Q: The target is acyl carrier protein from an Omnitrophica bacterium.

Target sequence: MVPDNLEFQLKEIISKVVEMEPEKILPDADFMNDLGIDSLKAIEITGAIEKAFRVVVPEEQIRNIRTLNQALALTKQLLEDKD

Starting binder: SPPTPEEEAIGNEGVAKAKEMVKLLKEGRTDDALKVADQIAVLMKKNFGDADRAVKVFAKMADANLPKVPPEDRKLYTFVKPVVIYHIFVMFEQ

Predicted starting complex, target first:
Amino acid sequence: MVPDNLEFQLKEIISKVVEMEPEKILPDADFMNDLGIDSLKAIEITGAIEKAFRVVVPEEQIRNIRTLNQALALTKQLLEDKD
Amino acid sequence: SPPTPEEEAIGNEGVAKAKEMVKLLKEGRTDDALKVADQIAVLMKKNFGDADRAVKVFAKMADANLPKVPPEDRKLYTFVKPVVIYHIFVMFEQ
């Protein structure tokens, strides 16, 4: 089941991992190129998503976790596949 | 299709370097670990025609090597695997 407030939950997760104010995490900002988040933090975000939503991000989808909007779309898909 | 023996050898070379990343991260040498991740990505791009194939082979060899990793290092090794995969994808985009 996809929560109605998924974007808010994802923004909070990302904010905590990268130690950045939620308003600075613009939906289409590239984590590395625009926000200066290194690859270790980017993968840490992935793990936090997996833990929070009890989903598994397939290896081939790692390329798709570059922005908040991409993380949102992927998380929605993974949650729908769970149901 | 399954990896060829040549592809497996390259993938295993990448995994050996990923184990070096685990050692470096345990020592707090984050910048050095990220340089090794780039070296793996270069190795994979040099030897594979596309990112999806390179990642498939690397991931398969990384999974095959997990039982050989000391139990205390397996959590960090499991974390390093997707970090390398991310670097491989980025390298092929360049």

A: The structures are computed rather than measured, as is every verdict on whether binding rises, falls or holds.

Q: For the first trial, does I85Y+E93Y improve the binder's affinity?

A: No, predicted affinity drops sharply, so the start remains the working design. On binder helix 4, Ile85 rests against target Glu59 and Ile62, whereas tyrosine meets only Glu59. Tyr93 gives up the salt bridge to target Arg66, and binder Lys81 loses its bridge to Glu59. Either replacement could be responsible.

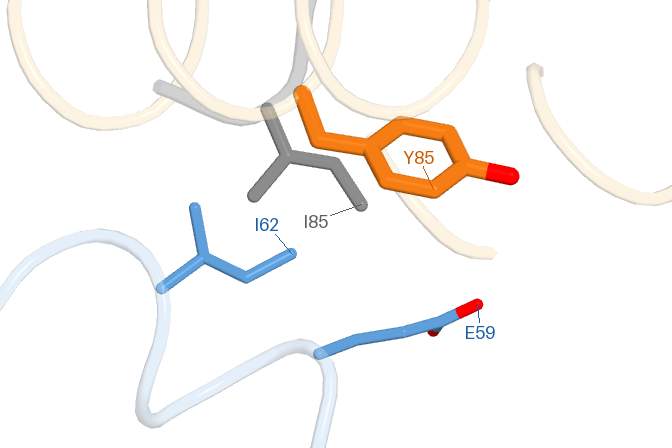
I85Y beside target Glu59 and Ile62, with the old side chain gray, the new one orange and target residues blue. Each close-up shows one of several predicted models, with close polar atoms joined by dashes; a bond that most other predictions lack is treated as absent in the text.

Q: Estimate whether A59Y+V90E improves, impairs or maintains binding.

A: It is expected to impair binding greatly. Binder position 59, on helix 3, only grazes target Glu59 either way. On helix 4, Glu90 turns valine's faint contact with target Arg66 into a salt bridge, but binder Glu93 and Lys81 lose theirs, perhaps a poor exchange.

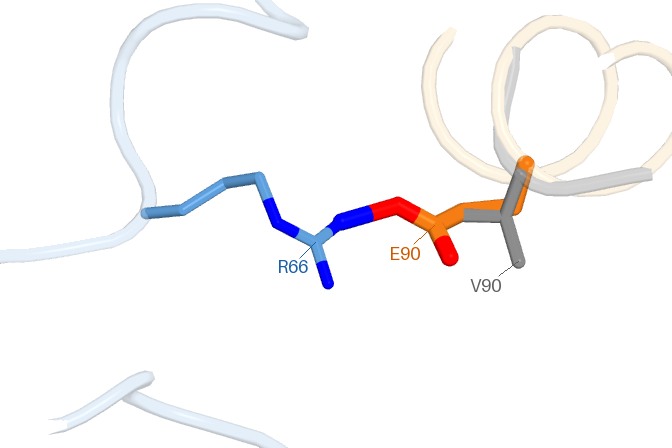
V90E beside target Arg66.

Q: With K19R+F79K, would the binder hold the target more firmly?

A: No, less firmly, as modelled. Position 19, on binder helix 1, has no lasting target contact. Phe79, on helix 4, covers target Leu40, Ile43 and Glu44. Lysine keeps Leu40 and pairs with Glu44 but leaves Ile43, suggesting that charge cannot replace nonpolar coverage here.

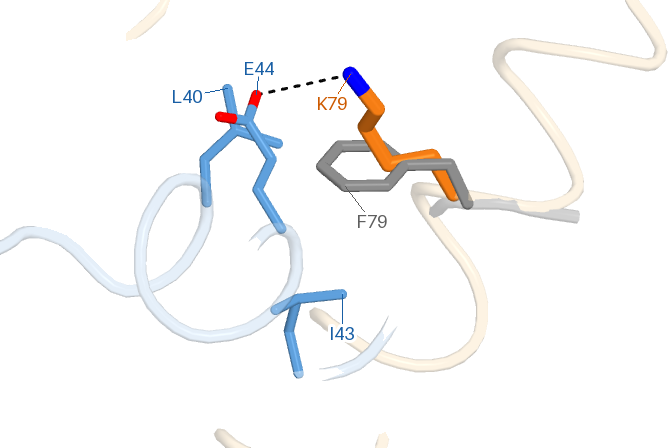
F79K with target Leu40, Ile43 and Glu44.

Q: Claim: F79M+F89H and the working design bind about equally. True or false?

A: False; predicted binding is far worse. Binder Met79 retains only target Leu40. Along helix 4, Phe89 lies against target Glu60 and Arg63; histidine hydrogen-bonds to Arg63 but leaves Glu60. Binder Asp52 also loses its salt bridge to Arg63. Thinner packing at both positions may contribute.

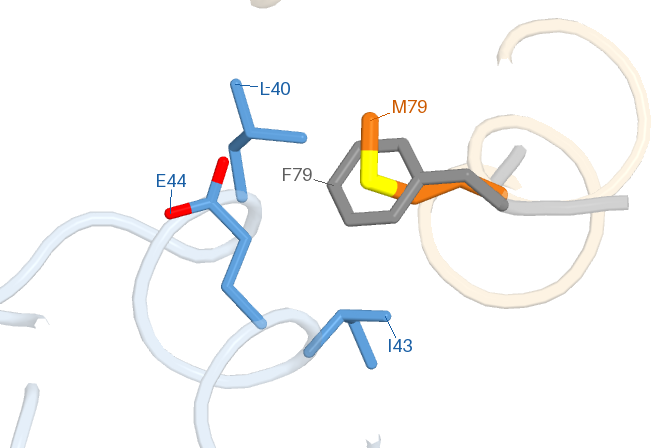
F79M with target Leu40, Ile43 and Glu44.

Q: Does K19F improve affinity?

A: No, computed affinity is steady. Neither side chain engages the target consistently, and the replacement is not kept.

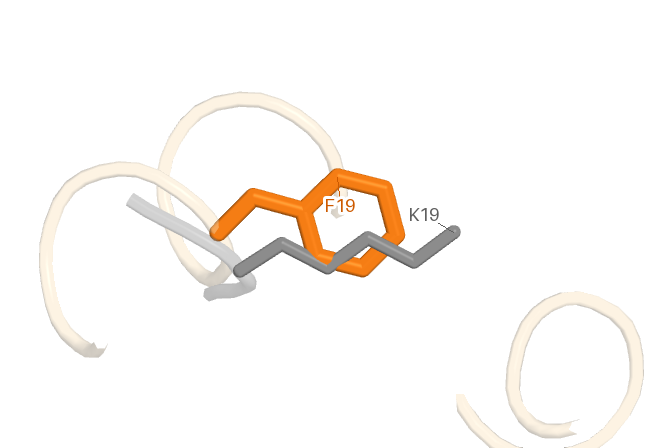
K19F, with no target residue near enough to draw.

Q: What is your estimate for F89W?

A: It is predicted to impair binding. Tryptophan stays against target Arg63 but loses Glu60, so the larger ring may fit less well, even though binder Thr30 now reaches target Leu40.

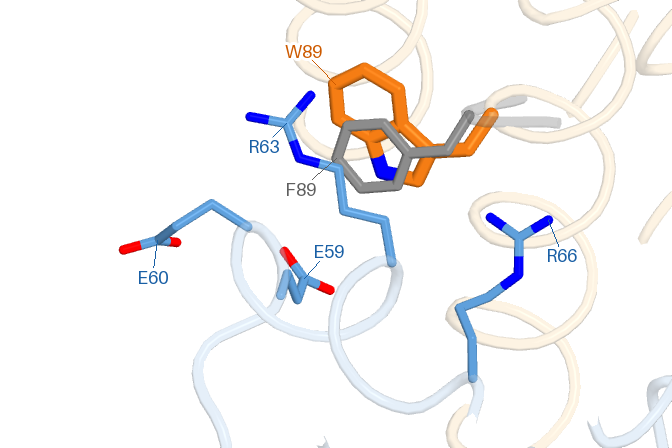
F89W among target Glu59, Glu60, Arg63 and Arg66.

Q: Would F89K give a firmer hold?

A: No, the modelled hold is much weaker. Lysine keeps target Arg63 and hydrogen-bonds to Asn64 but leaves Glu60, while binder Tyr86 parts from target Ile62. The new bond apparently fails to offset the lost packing.

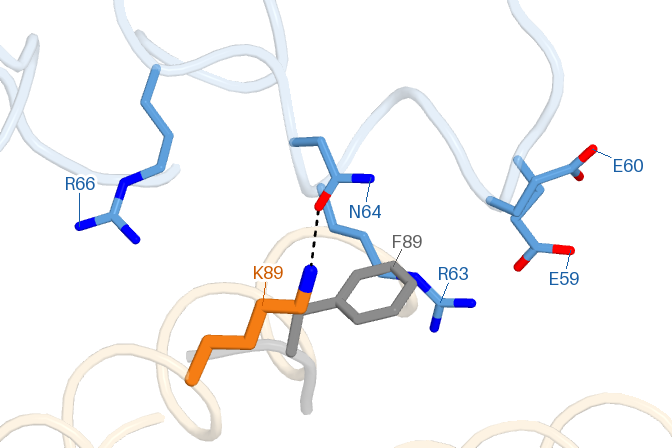
F89K among target Glu59, Glu60, Arg63, Asn64 and Arg66.

Q: True or false: I85W leaves binding about the same?

A: False; it is predicted to bind far worse. Tryptophan still touches target Glu59 and Ile62, but binder Lys81, Tyr86 and Phe89 lose their contacts with target Glu59, Ile62 and Glu60, respectively. Its bulk probably displaces these neighbours.

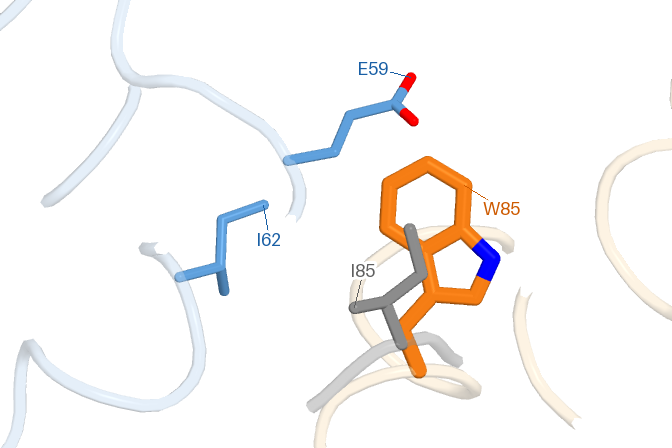
I85W against target Glu59 and Ile62.

Q: Can you tell me whether V83M improves affinity?

A: Predicted affinity falls steeply. Like valine at this helix 4 position, methionine touches target Leu40 and Ile43, but binder Leu34 loses Leu40. The longer side chain may crowd a tight space.

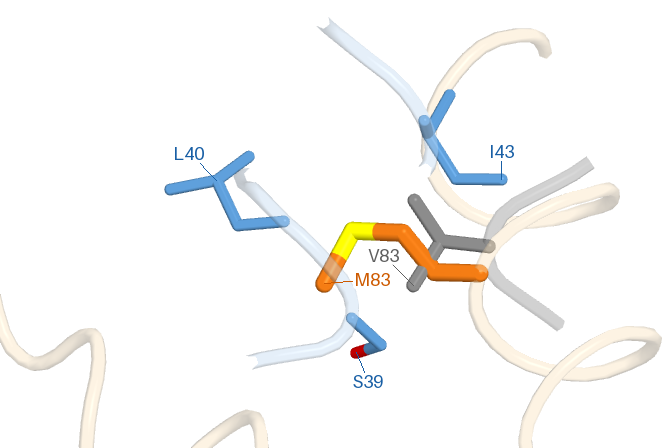
V83M with target Ser39, Leu40 and Ile43.

Q: Estimate the effect of L34F+F79V.

A: It is expected to impair binding. On binder helix 2, Phe34 adds target Asp38 to leucine's contact with Leu40. Val79, however, only brushes Leu40 and abandons target Ile43 and Glu44, which plausibly outweighs that gain.

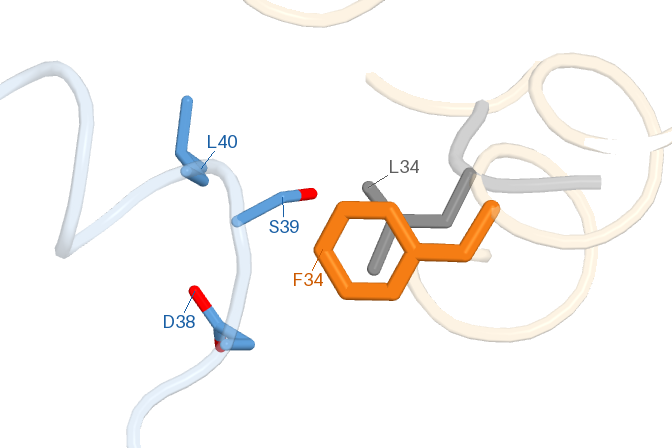
L34F near target Asp38, Ser39 and Leu40.

Q: Would the binder grip more firmly with V90Q?

A: No, about as firmly as before, by prediction. Glutamine skims target Arg66, as valine does, and also Met32. Binder Tyr86 gains target Ala42 and Ile43 without evident benefit, so Val90 stays.

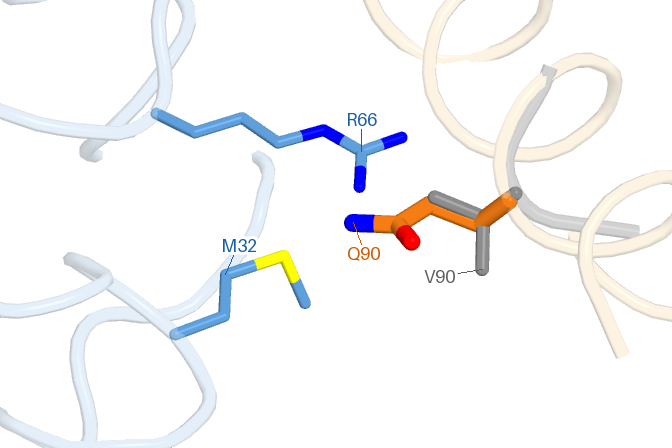
V90Q near target Met32 and Arg66.

Q: Claim: V83F binds about as well as the working design. True or false?

A: False; computed binding is far worse. No reliable bound arrangement emerges, so there are no new contacts to interpret. A ring may be too large for valine's place against target Leu40 and Ile43.

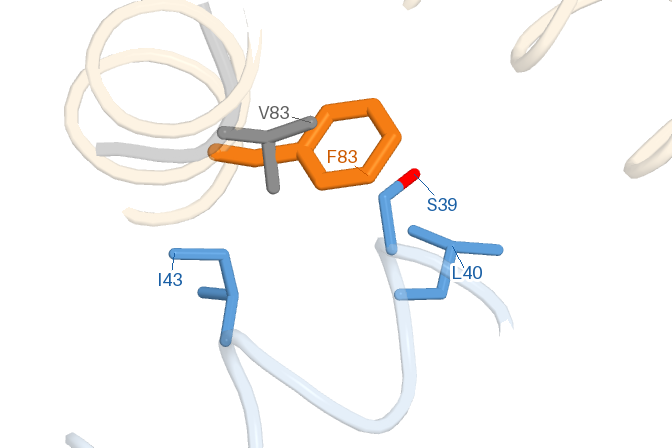
V83F with target Ser39, Leu40 and Ile43.

Q: Does D52Q+V83R improve affinity?

A: No, predicted affinity drops greatly, and the binder's placement is again uncertain. Glutamine removes the helix 3 charge that pairs with target Arg63, while arginine brings bulk and charge to valine's nonpolar site. Earlier trials make position 83 suspect, but this one cannot separate the effects.

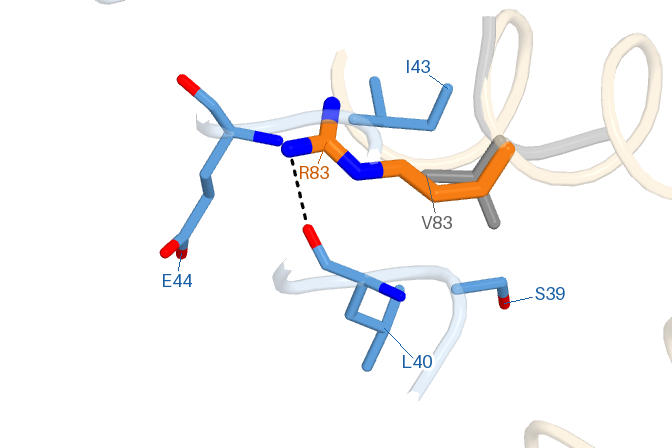
V83R with target Ser39, Leu40, Ile43 and Glu44.

Q: Is P82R likely to improve, impair or maintain binding?

A: It is predicted to improve binding, and it enters the working design. Pro82, on binder helix 4, touches only target Ile43. Arginine keeps that contact and extends across the target to Ile62, forming a salt bridge with Glu50 and a hydrogen bond to the backbone of Val57. Its long stem and charged tip seem to suit a nonpolar patch with an acidic rim.

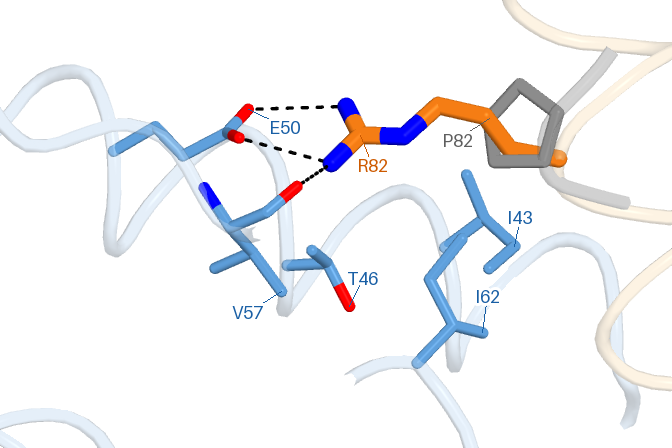
P82R among target Ile43, Thr46, Glu50, Val57 and Ile62.

Q: Would adding F79I make that design hold more firmly?

A: No, less firmly in the prediction, so Phe79 stays. Isoleucine only grazes target Leu40 and Ile43 and misses Glu44, while binder Thr30 and Leu34 lose Leu40. Being nonpolar is apparently not enough without the ring's reach.

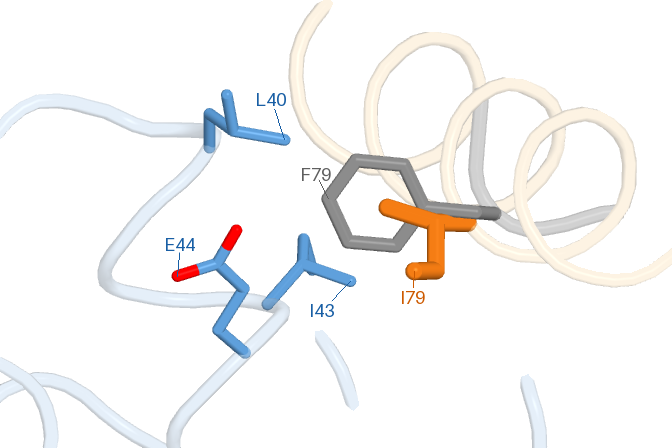
F79I with target Leu40, Ile43 and Glu44.

Q: Claim: L34K+Y86F and the working design bind about equally. True or false?

A: False; the variant is predicted to bind better, and both replacements are carried forward. Binder Lys34 preserves leucine's contacts with target Asp38 and Leu40 and adds a salt bridge to Asp38. On helix 4, Phe86 loses tyrosine's hydrogen bond to the backbone of target Ile65 but still nestles among Met32, Ser39, Ala42, Ile43, Ile62 and Arg66. The charge pair may help, though neither replacement is tested alone.

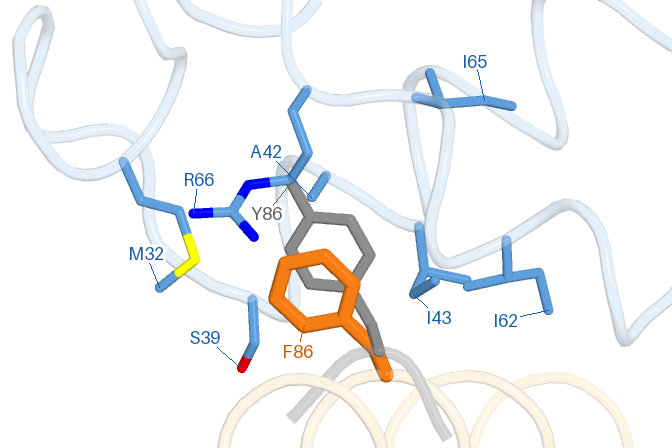
Y86F among target Met32, Ser39, Ala42, Ile43, Ile62, Ile65 and Arg66.

Q: Does T30I+F89K raise affinity from there?

A: No, predicted affinity is steady, and neither is kept. On binder helix 2, Ile30 touches target Leu40 as threonine does. Lys89 now retains target Glu60 and Arg63 and hydrogen-bonds to Glu60's backbone, although binder Asp52 loses its bridge. Keeping Glu60 may explain why lysine is tolerated this time, whether through Ile30 or the changed working design.

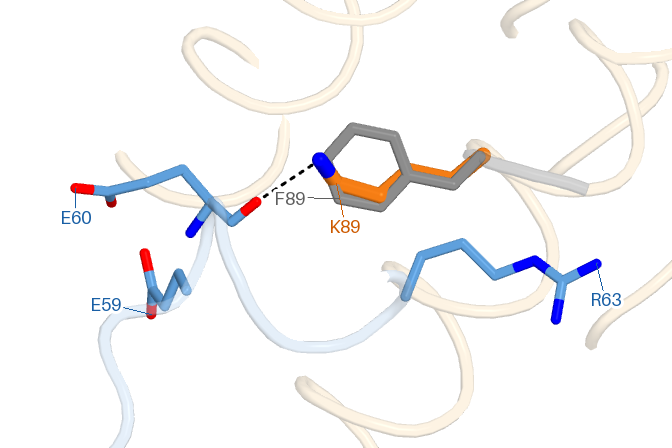
F89K beside target Glu59, Glu60 and Arg63.

Q: Estimate what A51L+F89M does to binding.

A: It is expected to impair it. Position 51, on binder helix 3, only skims target Arg63 either way, and Met89 keeps the ring's partners, Glu60 and Arg63. Elsewhere, binder Asp52 and Glu93 lose their salt bridges, and Phe86 trades target Ala42 for Arg63. Together these shifts may account for the decline.

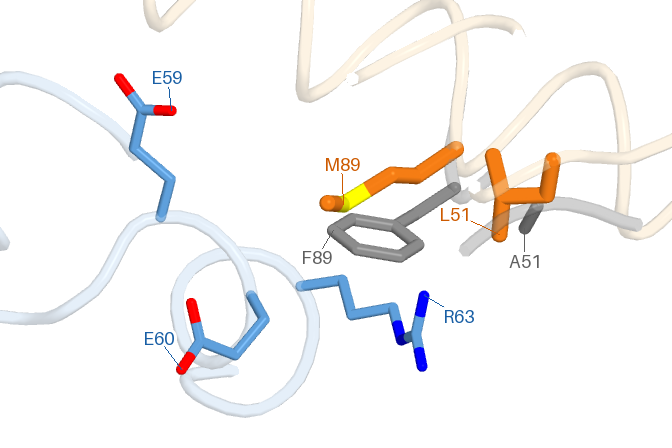
A51L+F89M near target Glu59, Glu60 and Arg63.

Q: Which design is best overall?

A: The one carrying L34K+P82R+Y86F, which is predicted to bind far better than the start, with a confidently modelled interface.

Final binder: SPPTPEEEAIGNEGVAKAKEMVKLLKEGRTDDAKKVADQIAVLMKKNFGDADRAVKVFAKMADANLPKVPPEDRKLYTFVKRVVIFHIFVMFEQ

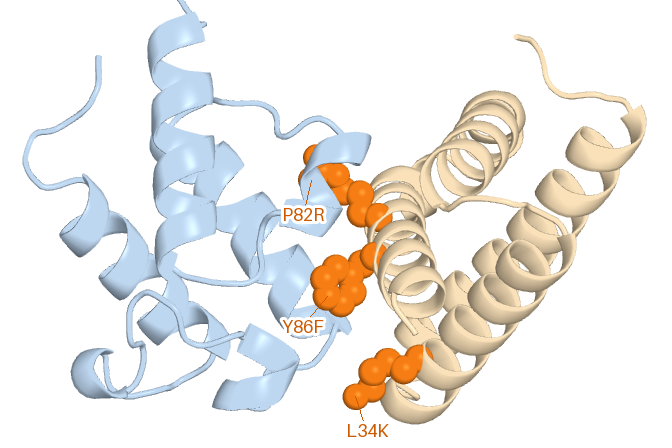
The final complex, with the target pale blue, the binder pale orange and side chains that differ from the start as orange spheres.

Q: What does this target want from a binder?

A: The predictions favor a closely fitted nonpolar face on binder helix 4, covering target Leu40, Ile43 and Ile62. That means phenylalanine at 79 and 86, a small valine at 83 and isoleucine at 85. Binder Phe89 suits target Glu60 and Arg63, though lysine is tolerated in one setting.

Around that core they favor complementary charges, with binder Arg82, Lys34 and Lys81 facing target Glu50, Asp38 and Glu59, respectively. Binder Asp52 and Glu93 pair with target Arg63 and Arg66, and binder His87 hydrogen-bonds to target Ser39.

They disfavor extra bulk at 83 or 85, removing the ring at 79, and new polar contacts that come at the expense of existing packing.